# Reading a nanobody interface on an SGNH/GDSL hydrolase

A phenylalanine sits on a surface loop of the target, right beside a histidine, at one edge of a site that also holds polar loops and acidic helical residues. The target is an SGNH/GDSL hydrolase family protein from a Cytophagales bacterium, and the binder is a nanobody (VHH) of 121 residues. Every structure and binding effect here is a computed estimate that only experiments could confirm.

Target sequence: MIRLRLLLGCWLILNPTIAEPLRVLFVGNSLTYTHDLPGMLTQVAKAYGQEVDTECLCLPNYAVVDHLDFGPLEHKLLNEDWDYVVVQQGPSSQAEGFDLLLEAGEKIQAILASKDTQLVFFMVWPSRLYYHTFDGVVSHYGEAASACGADLVPVGIHWQDYQVEYDSWELYGPDGFHPSVAGSFLSVLCFIQFLWPTQDIRALAYFSYSKWVDKVTFQKIVKVVWEE

Starting nanobody: DVQLQESGGGSVQAGGSLTLSCTASGLIVSTTSMGWYRQAPGKERELIATISSDGRTFYKDSVQGRFIITRDNTGDNTKSTVTLQMNRLKPEDTAVYYCNTREMGLFLQTWGQGTRVTVSS

Here is the predicted structure of the unmutated complex.
Amino acid sequence: MIRLRLLLGCWLILNPTIAEPLRVLFVGNSLTYTHDLPGMLTQVAKAYGQEVDTECLCLPNYAVVDHLDFGPLEHKLLNEDWDYVVVQQGPSSQAEGFDLLLEAGEKIQAILASKDTQLVFFMVWPSRLYYHTFDGVVSHYGEAASACGADLVPVGIHWQDYQVEYDSWELYGPDGFHPSVAGSFLSVLCFIQFLWPTQDIRALAYFSYSKWVDKVTFQKIVKVVWEE
Amino acid sequence: DVQLQESGGGSVQAGGSLTLSCTASGLIVSTTSMGWYRQAPGKERELIATISSDGRTFYKDSVQGRFIITRDNTGDNTKSTVTLQMNRLKPEDTAVYYCNTREMGLFLQTWGQGTRVTVSS
């Protein structure tokens, strides 16, 4: 959903509207909170001249339904105003995970029926040990998002493209599952492209990204993420 | 295949303590979270405590400060033991307690058979 502002040319010329920062609630686990991905998104967006406020409802090992069943997600969605709610759980290449994605998506869309909030699925990645299941991760996140009418940020697809292009596992951290800083940064650029589709993500000065990735890594990431 | 062996349940008077134990085998220890759920008669199963492979813990508010979850990964990378020390037990803690593992790299979980805990007033 796009937040609509008054677009009348006369109003914009005389007193241009300063757009409110987008408000994004992340709902997930360690694949989201590792390296403070939501905070990183705020900082990287600002470097591109964009404003976004983020919050993480993120607990270790939670599925999305766990936030509904055991946490405050329903209360937050009903009582707070969000532009986007971004949901993430484990890779979900297997039937159990797919069923949980679908259940969560349908429940959240029902909660959001009276709200101006867009549901977004954060497609993730399997561990290296289970890398052969990646096509299942892609299909299940895509199918669940489509079935419940949610948007999809296809981080997993760009993650696969990175390994194919560079024959490299550097997006994974030392345990072969949680993201490296580079993996989290790639994810952030996928969110930038989703939130602001016309933003040229290649146009970022070294000092703006150097706290996270070096120049070579930045160039590799933007090559696989940037969609012309 | 993940195999779970639970022990430590029983009956205790209010204010007492019990320790539940769960030994899991067939794991990938480095990417598997473990935890305890409980189900009281007529209620849905609820999450009590979890501990991630790197030792981060979560507790339901009603047991915070009374229950302690710990995890011992000594041995090979396929076996782990999780322990729930339950202190200052209340009649409301009466339930069947289930050990749970969730392997995060594939996202599959395994449940124990359940261990009955009865707290009398």
């Amino acid at each position: 959903m796009i937040r609509l502002r008054l677009l009348l040319g006369c109003w914009l010329i005389l007193n241009p509207t300063i757009a409110e920062p987008l408000r994004v609630l992340f709902v997930g686990n360690s694949l989201t909170y590792t390296h403070d991905l939501p905070g990183m998104l705020t900082q990287v967006a600002k470097a591109y001249g964009q404003e976004v406020d983020t919050e993480c409802l993120c607990l270790p090992n939670y599925a999305v339904v766990d936030h509904l069943d055991f946490g405050p997600l329903e209360h937050k969605l009903l009582n707070e105003d969000w532009d986007y709610v971004v949901v993430q759980q484990g890779p979900s290449s297997q039937a159990e995970g797919f069923d949980l994605l679908l259940e969560a998506g349908e429940k959240i869309q029902a909660i959001l029926a009276s709200k101006d909030t867009q549901l977004v699925f954060f497609m993730v990645w399997p561990s290296r040990l289970y890398y052969h299941t990646f096509d299942g991760v892609v299909s299940h996140y895509g199918e669940a998002a489509s079935a419940c009418g949610a948007d999809l940020v296809p981080v997993g697809i760009h993650w696969q493209d990175y390994q194919v292009e560079y024959d490299s596992w550097e997006l994974y951290g030392p345990d072969g599952f949680h993201p490296s800083v580079a993996g989290s940064f790639l994810s952030v650029l996928c969110f930038i492209q989703f939130l602001w589709p016309t933003q040229d993500i290649r146009a970022l000065a070294y000092f703006s990204y150097s706290k996270w990735v070096d120049k070579v890594t930045f160039q590799k990431i933007v090559k696989v993420v940037w969609e012309e | 295949d993940v195999q779970l062996q639970e022990s430590g349940g029983g009956s205790v008077q209010a204010g007492g303590s019990l320790t539940l134990s769960c030994t899991a085998s067939g794991l990938i220890v480095s990417t598997t979270s473990m935890g305890w759920y409980r189900q009281a008669p007529g209620k849905e199963r609820e999450l009590i405590a979890t501990i991630s492979s790197d030792g981060r813990t979560f507790y339901k508010d009603s047991v915070q400060g009374r229950f302690i979850i710990t995890r011992d990964n000594t041995g090979d990378n396929t076996k782990s033991t999780v322990t729930l020390q339950m202190n200052r037990l209340k009649p409301e803690d009466t339930a069947v307690y289930y050990c749970n593992t969730r392997e995060m790299g594939l996202f599959l979980q395994t449940w124990g058979q359940g261990t009955r805990v009865t707290v009398s007033s």

Numbering runs sequentially along each chain, without an antibody scheme. The phenylalanine is the target's Phe177. Each step makes substitutions in the nanobody and is compared with the incumbent, the best design so far.

## The CDR3 loop

What happens when two CDR3 neighbors trade side chains, through p.Phe107Leu and p.Leu108Phe? The exchange is computed to be strongly unfavorable. In the starting design, Phe107 fills a pocket lined by the target's Ala63, Gln89, Gly90, Pro91, Gly97 and Leu100, while Leu108 rests on its Gln94 and Glu96. The variant cannot be placed reliably, so we cannot say which contact fails.

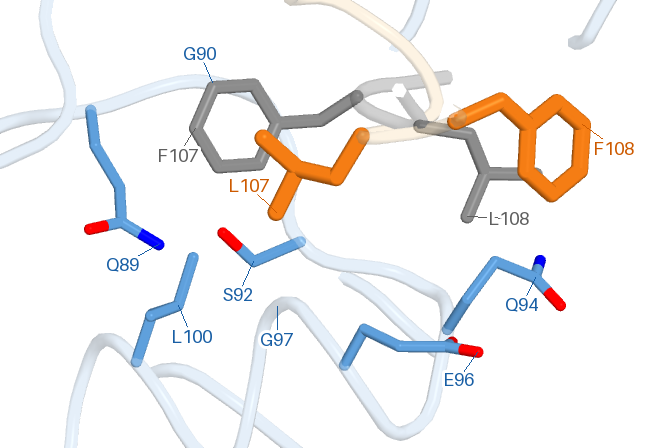
Substitutions p.Phe107Leu and p.Leu108Phe, with old side chains in gray, new ones in orange and target residues such as Gln89, Gln94 and Leu100 in blue. In every panel, a dashed line is a polar contact in that particular model; a bond that most other predictions lack is treated as absent in the text.

How does the loop respond to p.Gly105Phe? This variant is predicted to bind more tightly and becomes the incumbent. Glycine offered a backbone hydrogen bond to the target's Ser127. Phenylalanine gives that up but lies against Ser127, Leu129, Tyr130 and Phe177. The nanobody's Ser33 also gains a hydrogen bond to the target's Asn61, while some neighboring CDR3 packing is lost. Covering a largely hydrophobic patch with a ring probably outweighs those losses.

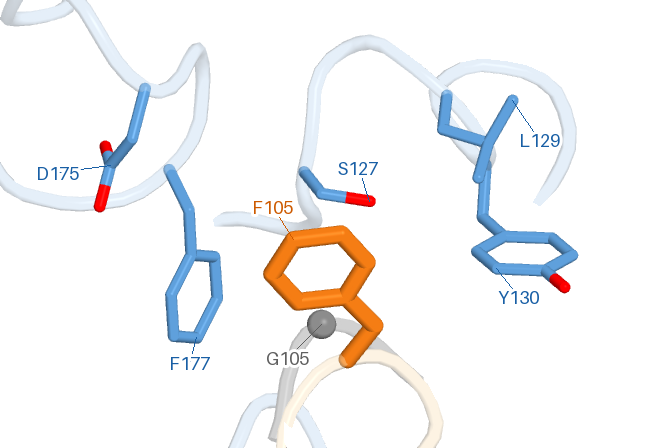
Substitution p.Gly105Phe beside the target's Ser127, Leu129, Tyr130 and Phe177.

What about p.Arg102Met with p.Phe105Trp, both in CDR3? The pair is predicted to bind much more weakly. Arg102 forms a salt bridge with the target's Asp66 and a hydrogen bond to the backbone of its Asn61; uncharged methionine makes no lasting contact. Trp105 keeps the partners of phenylalanine and adds Asp175. The missing arginine is the likelier cause, though the two changes are not separated.

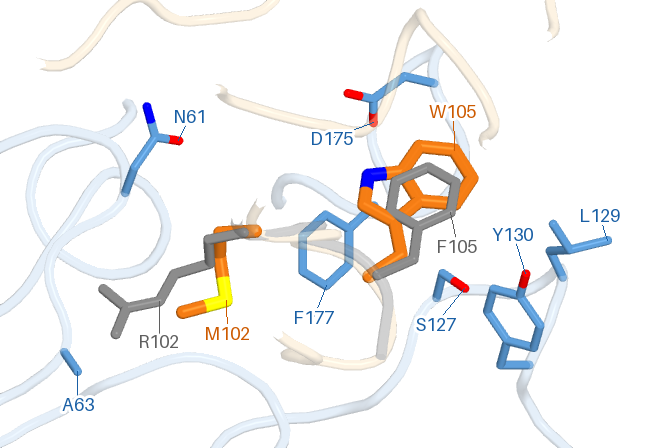
Substitutions p.Phe105Trp and p.Arg102Met near the target's Asn61, Tyr130, Asp175 and Phe177.

Suppose CDR3 receives p.Met104Arg, p.Phe105Tyr, p.Leu108Pro and p.Gln109Arg together: what then? The set is computed to be highly unfavorable, and no dependable pose emerges. In the incumbent, Met104 lies on the target's Phe177 and His178, and Gln109 hydrogen-bonds to its Glu96. Two added charges and a backbone-restricting proline might each disturb the loop, but none can be singled out.

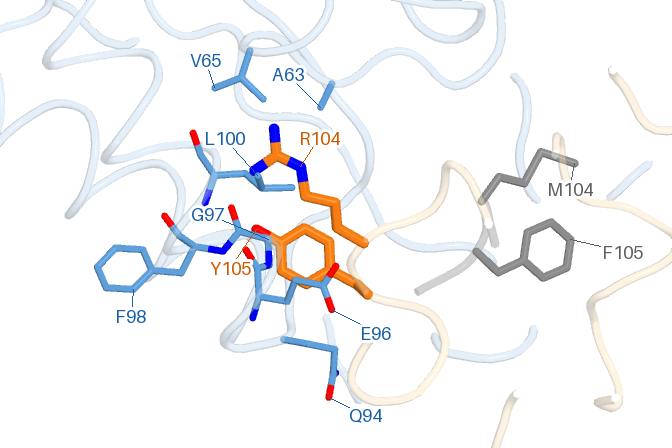
Substitutions p.Phe105Tyr and p.Met104Arg, with the variant laid onto the earlier design's pose and the target's Gln94, Glu96 and Leu100 drawn.

## The target's Glu96 and the neighboring pocket

What does p.Gln109Ser do at the end of CDR3? It is computed to be about neutral, and the incumbent stays. Serine loses glutamine's packing against the target's Glu96 but keeps hydrogen bonds to it, including the one through the backbone. A short polar side chain appears to be enough here.

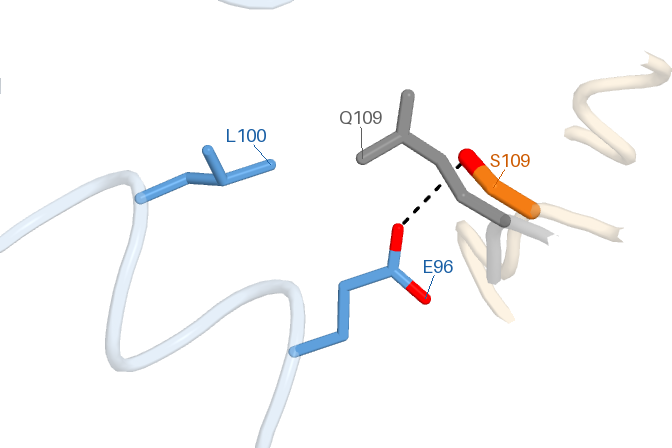
Substitution p.Gln109Ser with the target's Glu96 and Leu100.

How does p.Arg56Asp in CDR2 fare alongside p.Phe107Leu? The variant is predicted to bind far more weakly. Residue 56 touches the target's Pro60 whichever charge it carries. Leu107 retains the target's Gln89 and Gly90 but no longer reaches Ala63. Elsewhere, the nanobody's Ser33 and Arg102 lose hydrogen bonds to Asn61, and its Gln109 loses the backbone bond to Glu96.

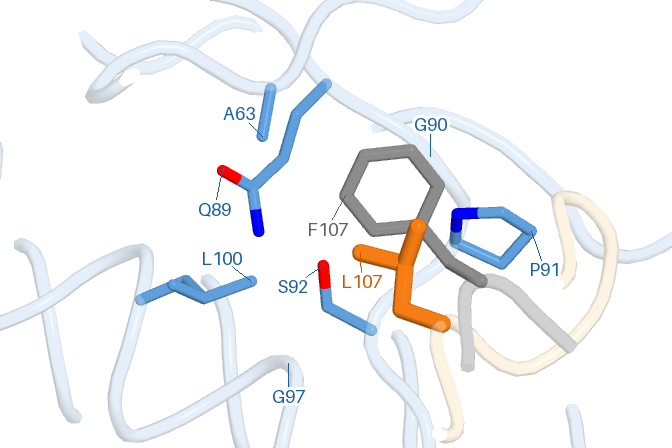
Substitution p.Phe107Leu among the target's Ala63, Gln89, Gly90 and Leu100.

And p.Phe107Leu alone? It is computed to be strongly unfavorable. Leucine again loses the target's Ala63, although it picks up Ser92 and Gly97. The Ser33 bond to Asn61 and the Gln109 backbone bond to Glu96 disappear once more. With these surrounding residues, replacing the flat ring seems to unsettle contacts beyond the pocket, which could account for the previous step too.

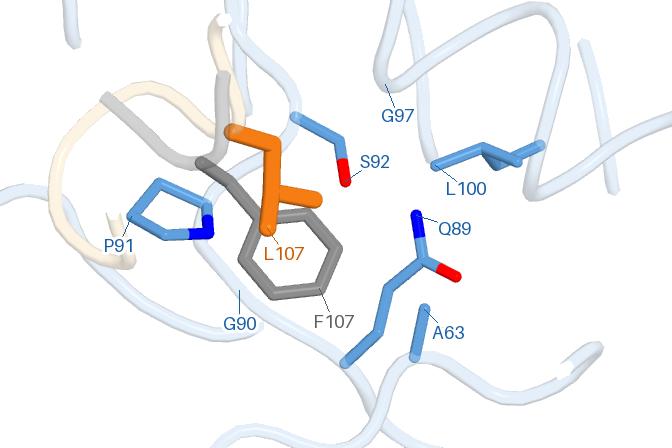
Substitution p.Phe107Leu with the target's Ala63, Gln89, Gly90, Ser92 and Gly97.

## The face around the target's Phe177

What follows from p.Ile28Asp in CDR1 with p.Met104Arg in CDR3? Binding is predicted to be much weaker. Neither version of residue 28 holds a stable contact with the target. Arg104 stays on the target's Phe177 but loses His178, and the nanobody's Gln109 loses its backbone bond to Glu96. A long cation may suit this spot poorly, though aspartate could also affect the shape of CDR1.

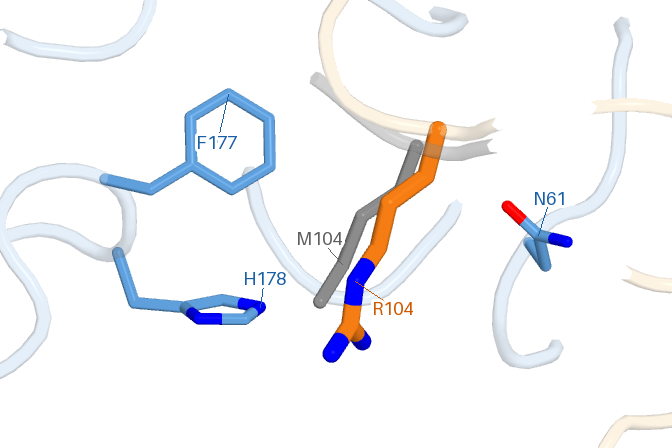
Substitution p.Met104Arg beside the target's Asn61, Phe177 and His178.

Where do p.Arg102Ser, p.Phe105Leu, p.Phe107Tyr and p.Leu108Met leave CDR3? Together they are computed to be unfavorable, and the pose shifts. Tyr107 adds a hydrogen bond to the backbone of the target's Gly90 and reaches Gly97 and Leu100. However, Ser102 cannot replace arginine's bonds, Leu105 loses the target's Leu129, and Met108 has no persistent partner. Any gain in the pocket is apparently outweighed.

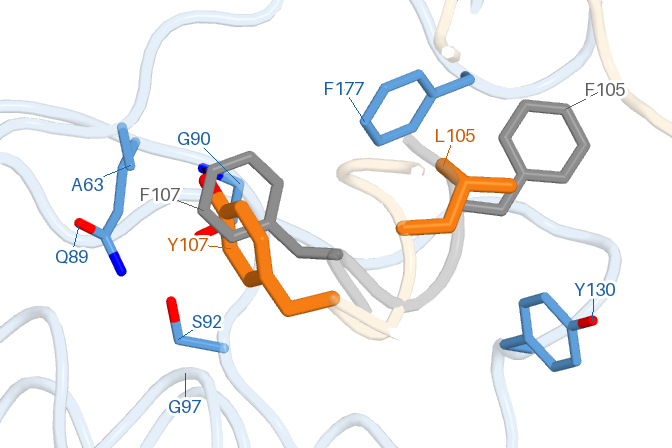
Substitutions p.Phe107Tyr and p.Phe105Leu with the target's Gln89, Gly90, Tyr130 and Phe177.

What if two small hydroxyl side chains arrive, through p.Arg56Thr and p.Phe105Ser? This design is predicted to bind more weakly. Thr56 keeps the contact with the target's Pro60. Ser105 still touches Tyr130 and Phe177 but gives up Ser127 and Leu129, so poorer coverage of that patch is a plausible explanation.

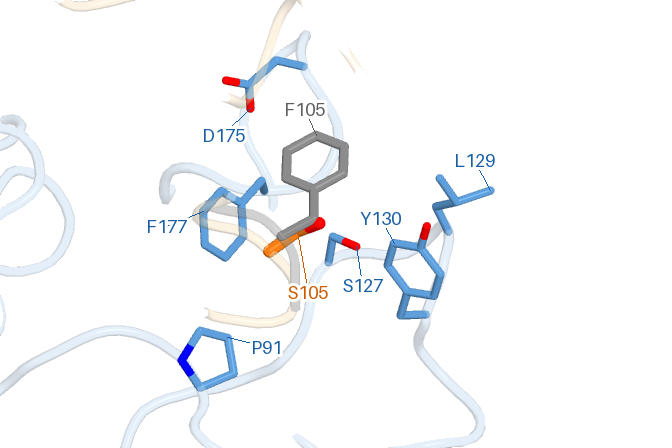
Substitution p.Phe105Ser near the target's Ser127, Leu129, Tyr130 and Phe177.

How do p.Met104Arg and p.Phe105Tyr behave as a pair? They are computed to be very unfavorable. Tyr105 keeps all the partners of phenylalanine, whereas Arg104 again loses the target's His178. Contacts outside the loop rearrange, including a new salt bridge from framework Glu44 to the target's Lys107, without rescuing the design. Suspicion falls on arginine, although it is never tried alone.

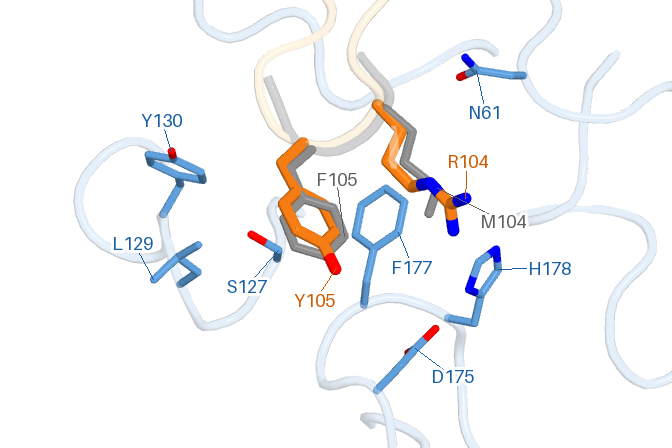
Substitutions p.Phe105Tyr and p.Met104Arg beside the target's Leu129, Tyr130, Phe177 and His178.

What is the verdict on p.Arg56Ile, p.Met104Glu, p.Phe107Leu and p.Gln109Ser? The combination is predicted to bind more tightly, and all four pass into the new incumbent. Glu104 leaves the target's His178 but hydrogen-bonds to its Ser30 and lies against Asn61 and Phe177. Ile56 loses touch with Pro60, Leu107 rests on Gln89 and Gly90, and Ser109 keeps the bonds to Glu96.

Glutamate's new bond may help, but no variant isolates it. Notice that Leu107, computed to be costly alone, is tolerated in this company: a substitution's effect can depend on the rest of the design.

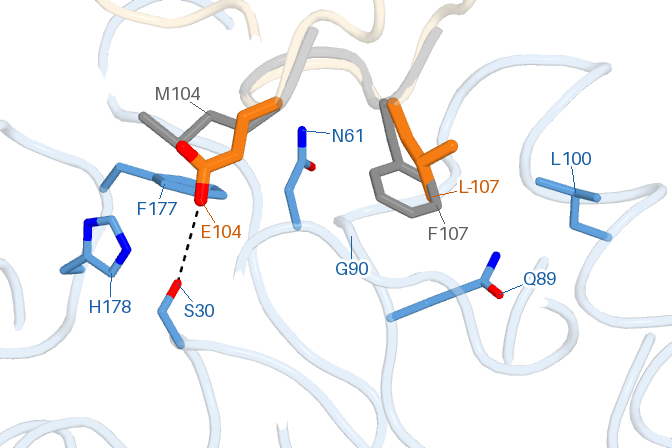
Substitutions p.Phe107Leu and p.Met104Glu with the target's Ser30, Asn61, Gln89, Gly90 and Phe177.

## Across the CDRs and around the target's Asn61

What comes of p.Ile28Trp, p.Arg102His, p.Leu107Asn and p.Leu108His? The result is computed to be strongly unfavorable, with no trustworthy placement on the target. Ile28 only grazes the target's Tyr130 in the incumbent, so the CDR3 changes look more consequential. Histidine is shorter than Arg102 and mostly uncharged, and polar residues replace the leucines that rest on the target's Gln89, Gly90 and Gln94. Their separate effects remain unknown.

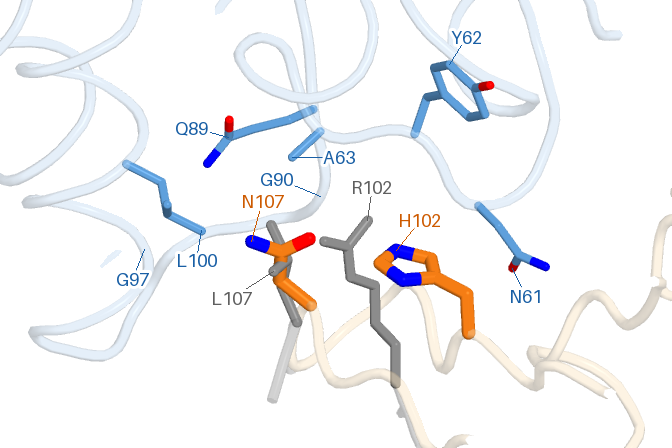
Substitutions p.Leu107Asn and p.Arg102His with the target's Asn61, Gln89, Gly90 and Leu100.

How about p.Phe58Leu in CDR2 and p.Leu106Val in CDR3? Predicted binding is far weaker. Leu58 packs against the target's Tyr62, which phenylalanine only brushed, and Val106 retains Gln94 and Tyr130. Hydrogen bonds to the target's Asn61 are reshuffled, and framework Tyr37 loses the target's Phe70. These contacts do not explain so large a drop.

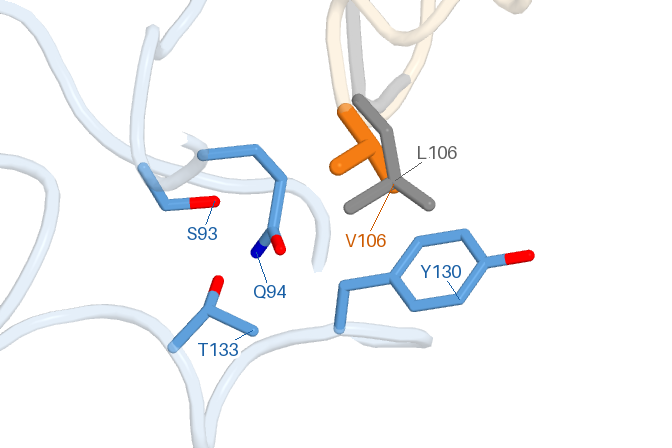
Substitution p.Leu106Val beside the target's Ser93, Gln94, Tyr130 and Thr133.

What do p.Thr31Ile in CDR1 and p.Ser52Thr in CDR2 bring? The pair is computed to be favorable and gives a new incumbent. Neither old residue holds a steady contact, but Ile31 now meets the target's Phe177 and Thr52 its Tyr62. The nanobody's Thr50 takes up contact with Phe70 as Tyr37 loses it, and its Ser53 gains hydrogen bonds to Asn61 while Ser33 and the Arg102 backbone lose theirs. Extra nonpolar surface against aromatic rings may explain the gain, which belongs to the pair.

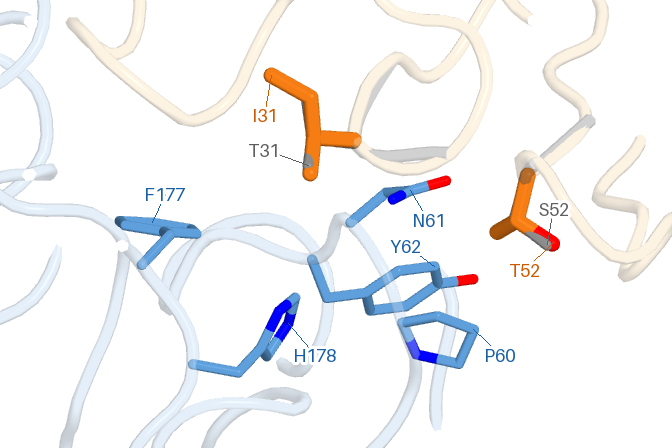
Substitutions p.Ser52Thr and p.Thr31Ile near the target's Asn61, Tyr62 and Phe177, with the earlier binder laid onto the variant's pose.

How does the interface take p.Thr52Leu, p.Phe58Trp, p.Leu106Pro and p.Ser109Arg? The variant is predicted to bind much more weakly, and its pose is uncertain. The replaced residues contact the target's Tyr62, Phe70, Gln94, Tyr130 and Glu96. Larger side chains may crowd CDR2, and proline may distort CDR3. Arginine could in principle pair with Glu96, but there is no reliable structure to show it.

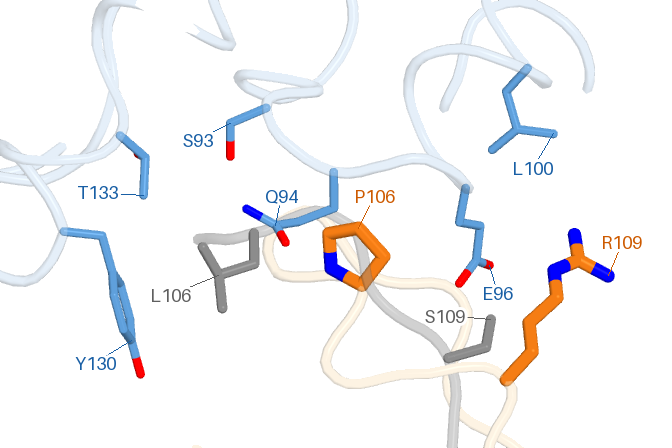
Substitutions p.Leu106Pro and p.Ser109Arg, with the variant laid onto the earlier design's pose near the target's Gln94, Glu96 and Tyr130.

What does p.Arg102Glu do by itself? It is computed to be strongly unfavorable, leaving no credible pose. Arginine bridges to the target's Asp66 and donates a hydrogen bond to the Asn61 backbone. Glutamate can do neither and may be repelled by Asp66. Since methionine, serine and histidine also appear only in poorer variants, losing arginine's charge and reach is the likely common problem.

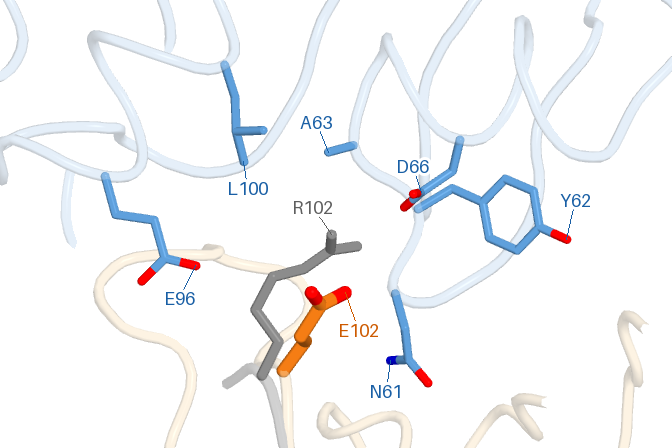
Substitution p.Arg102Glu, with the variant laid onto the earlier design's pose near the target's Asn61, Tyr62 and Asp66.

## The whole interface

The best design carries p.Thr31Ile, p.Ser52Thr, p.Arg56Ile, p.Met104Glu, p.Gly105Phe, p.Phe107Leu and p.Gln109Ser. It is predicted to bind far more tightly than the starting nanobody, and its interface is modelled with confidence.

Final nanobody: DVQLQESGGGSVQAGGSLTLSCTASGLIVSITSMGWYRQAPGKERELIATITSDGITFYKDSVQGRFIITRDNTGDNTKSTVTLQMNRLKPEDTAVYYCNTREEFLLLSTWGQGTRVTVSS

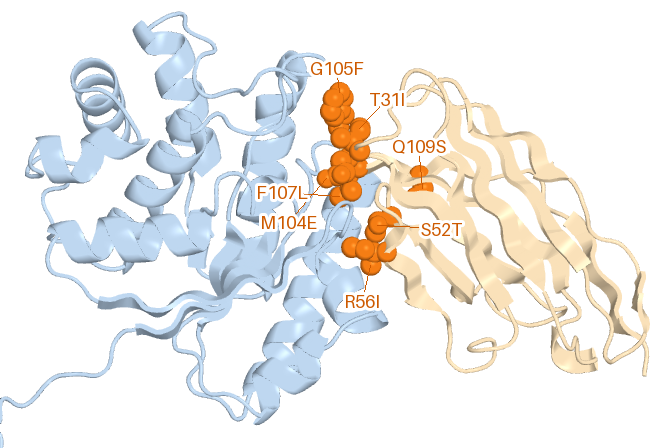
The whole final complex, with the target in pale blue, the binder in pale orange and side chains that differ from the start as orange spheres.

What does this target want from a binder? The predictions favor arginine at nanobody position 102, facing the target's Asp66 and Asn61, and phenylalanine at 105, covering its Leu129, Tyr130 and Phe177. Single substitutions support both. The best design also uses leucines at 106 and 108 against the target's Gln94, and a hydrogen-bonding side chain at 109 for Glu96, where serine and glutamine perform alike.

Other preferences come only as combinations: Ile31 against the target's Phe177 with Thr52 against its Tyr62, and Glu104, which ends up hydrogen-bonded to its Asn29 and Asn61. The pocket at position 107 takes phenylalanine, or leucine when accompanied by Ile56, Glu104 and Ser109. The predictions argue against removing Arg102 and against introducing Leu107 alone. More tentatively, they disfavor arginine at 104 or 109, proline at 106 or 108, and shrinking Phe105 or the pair of Phe58 and Leu106.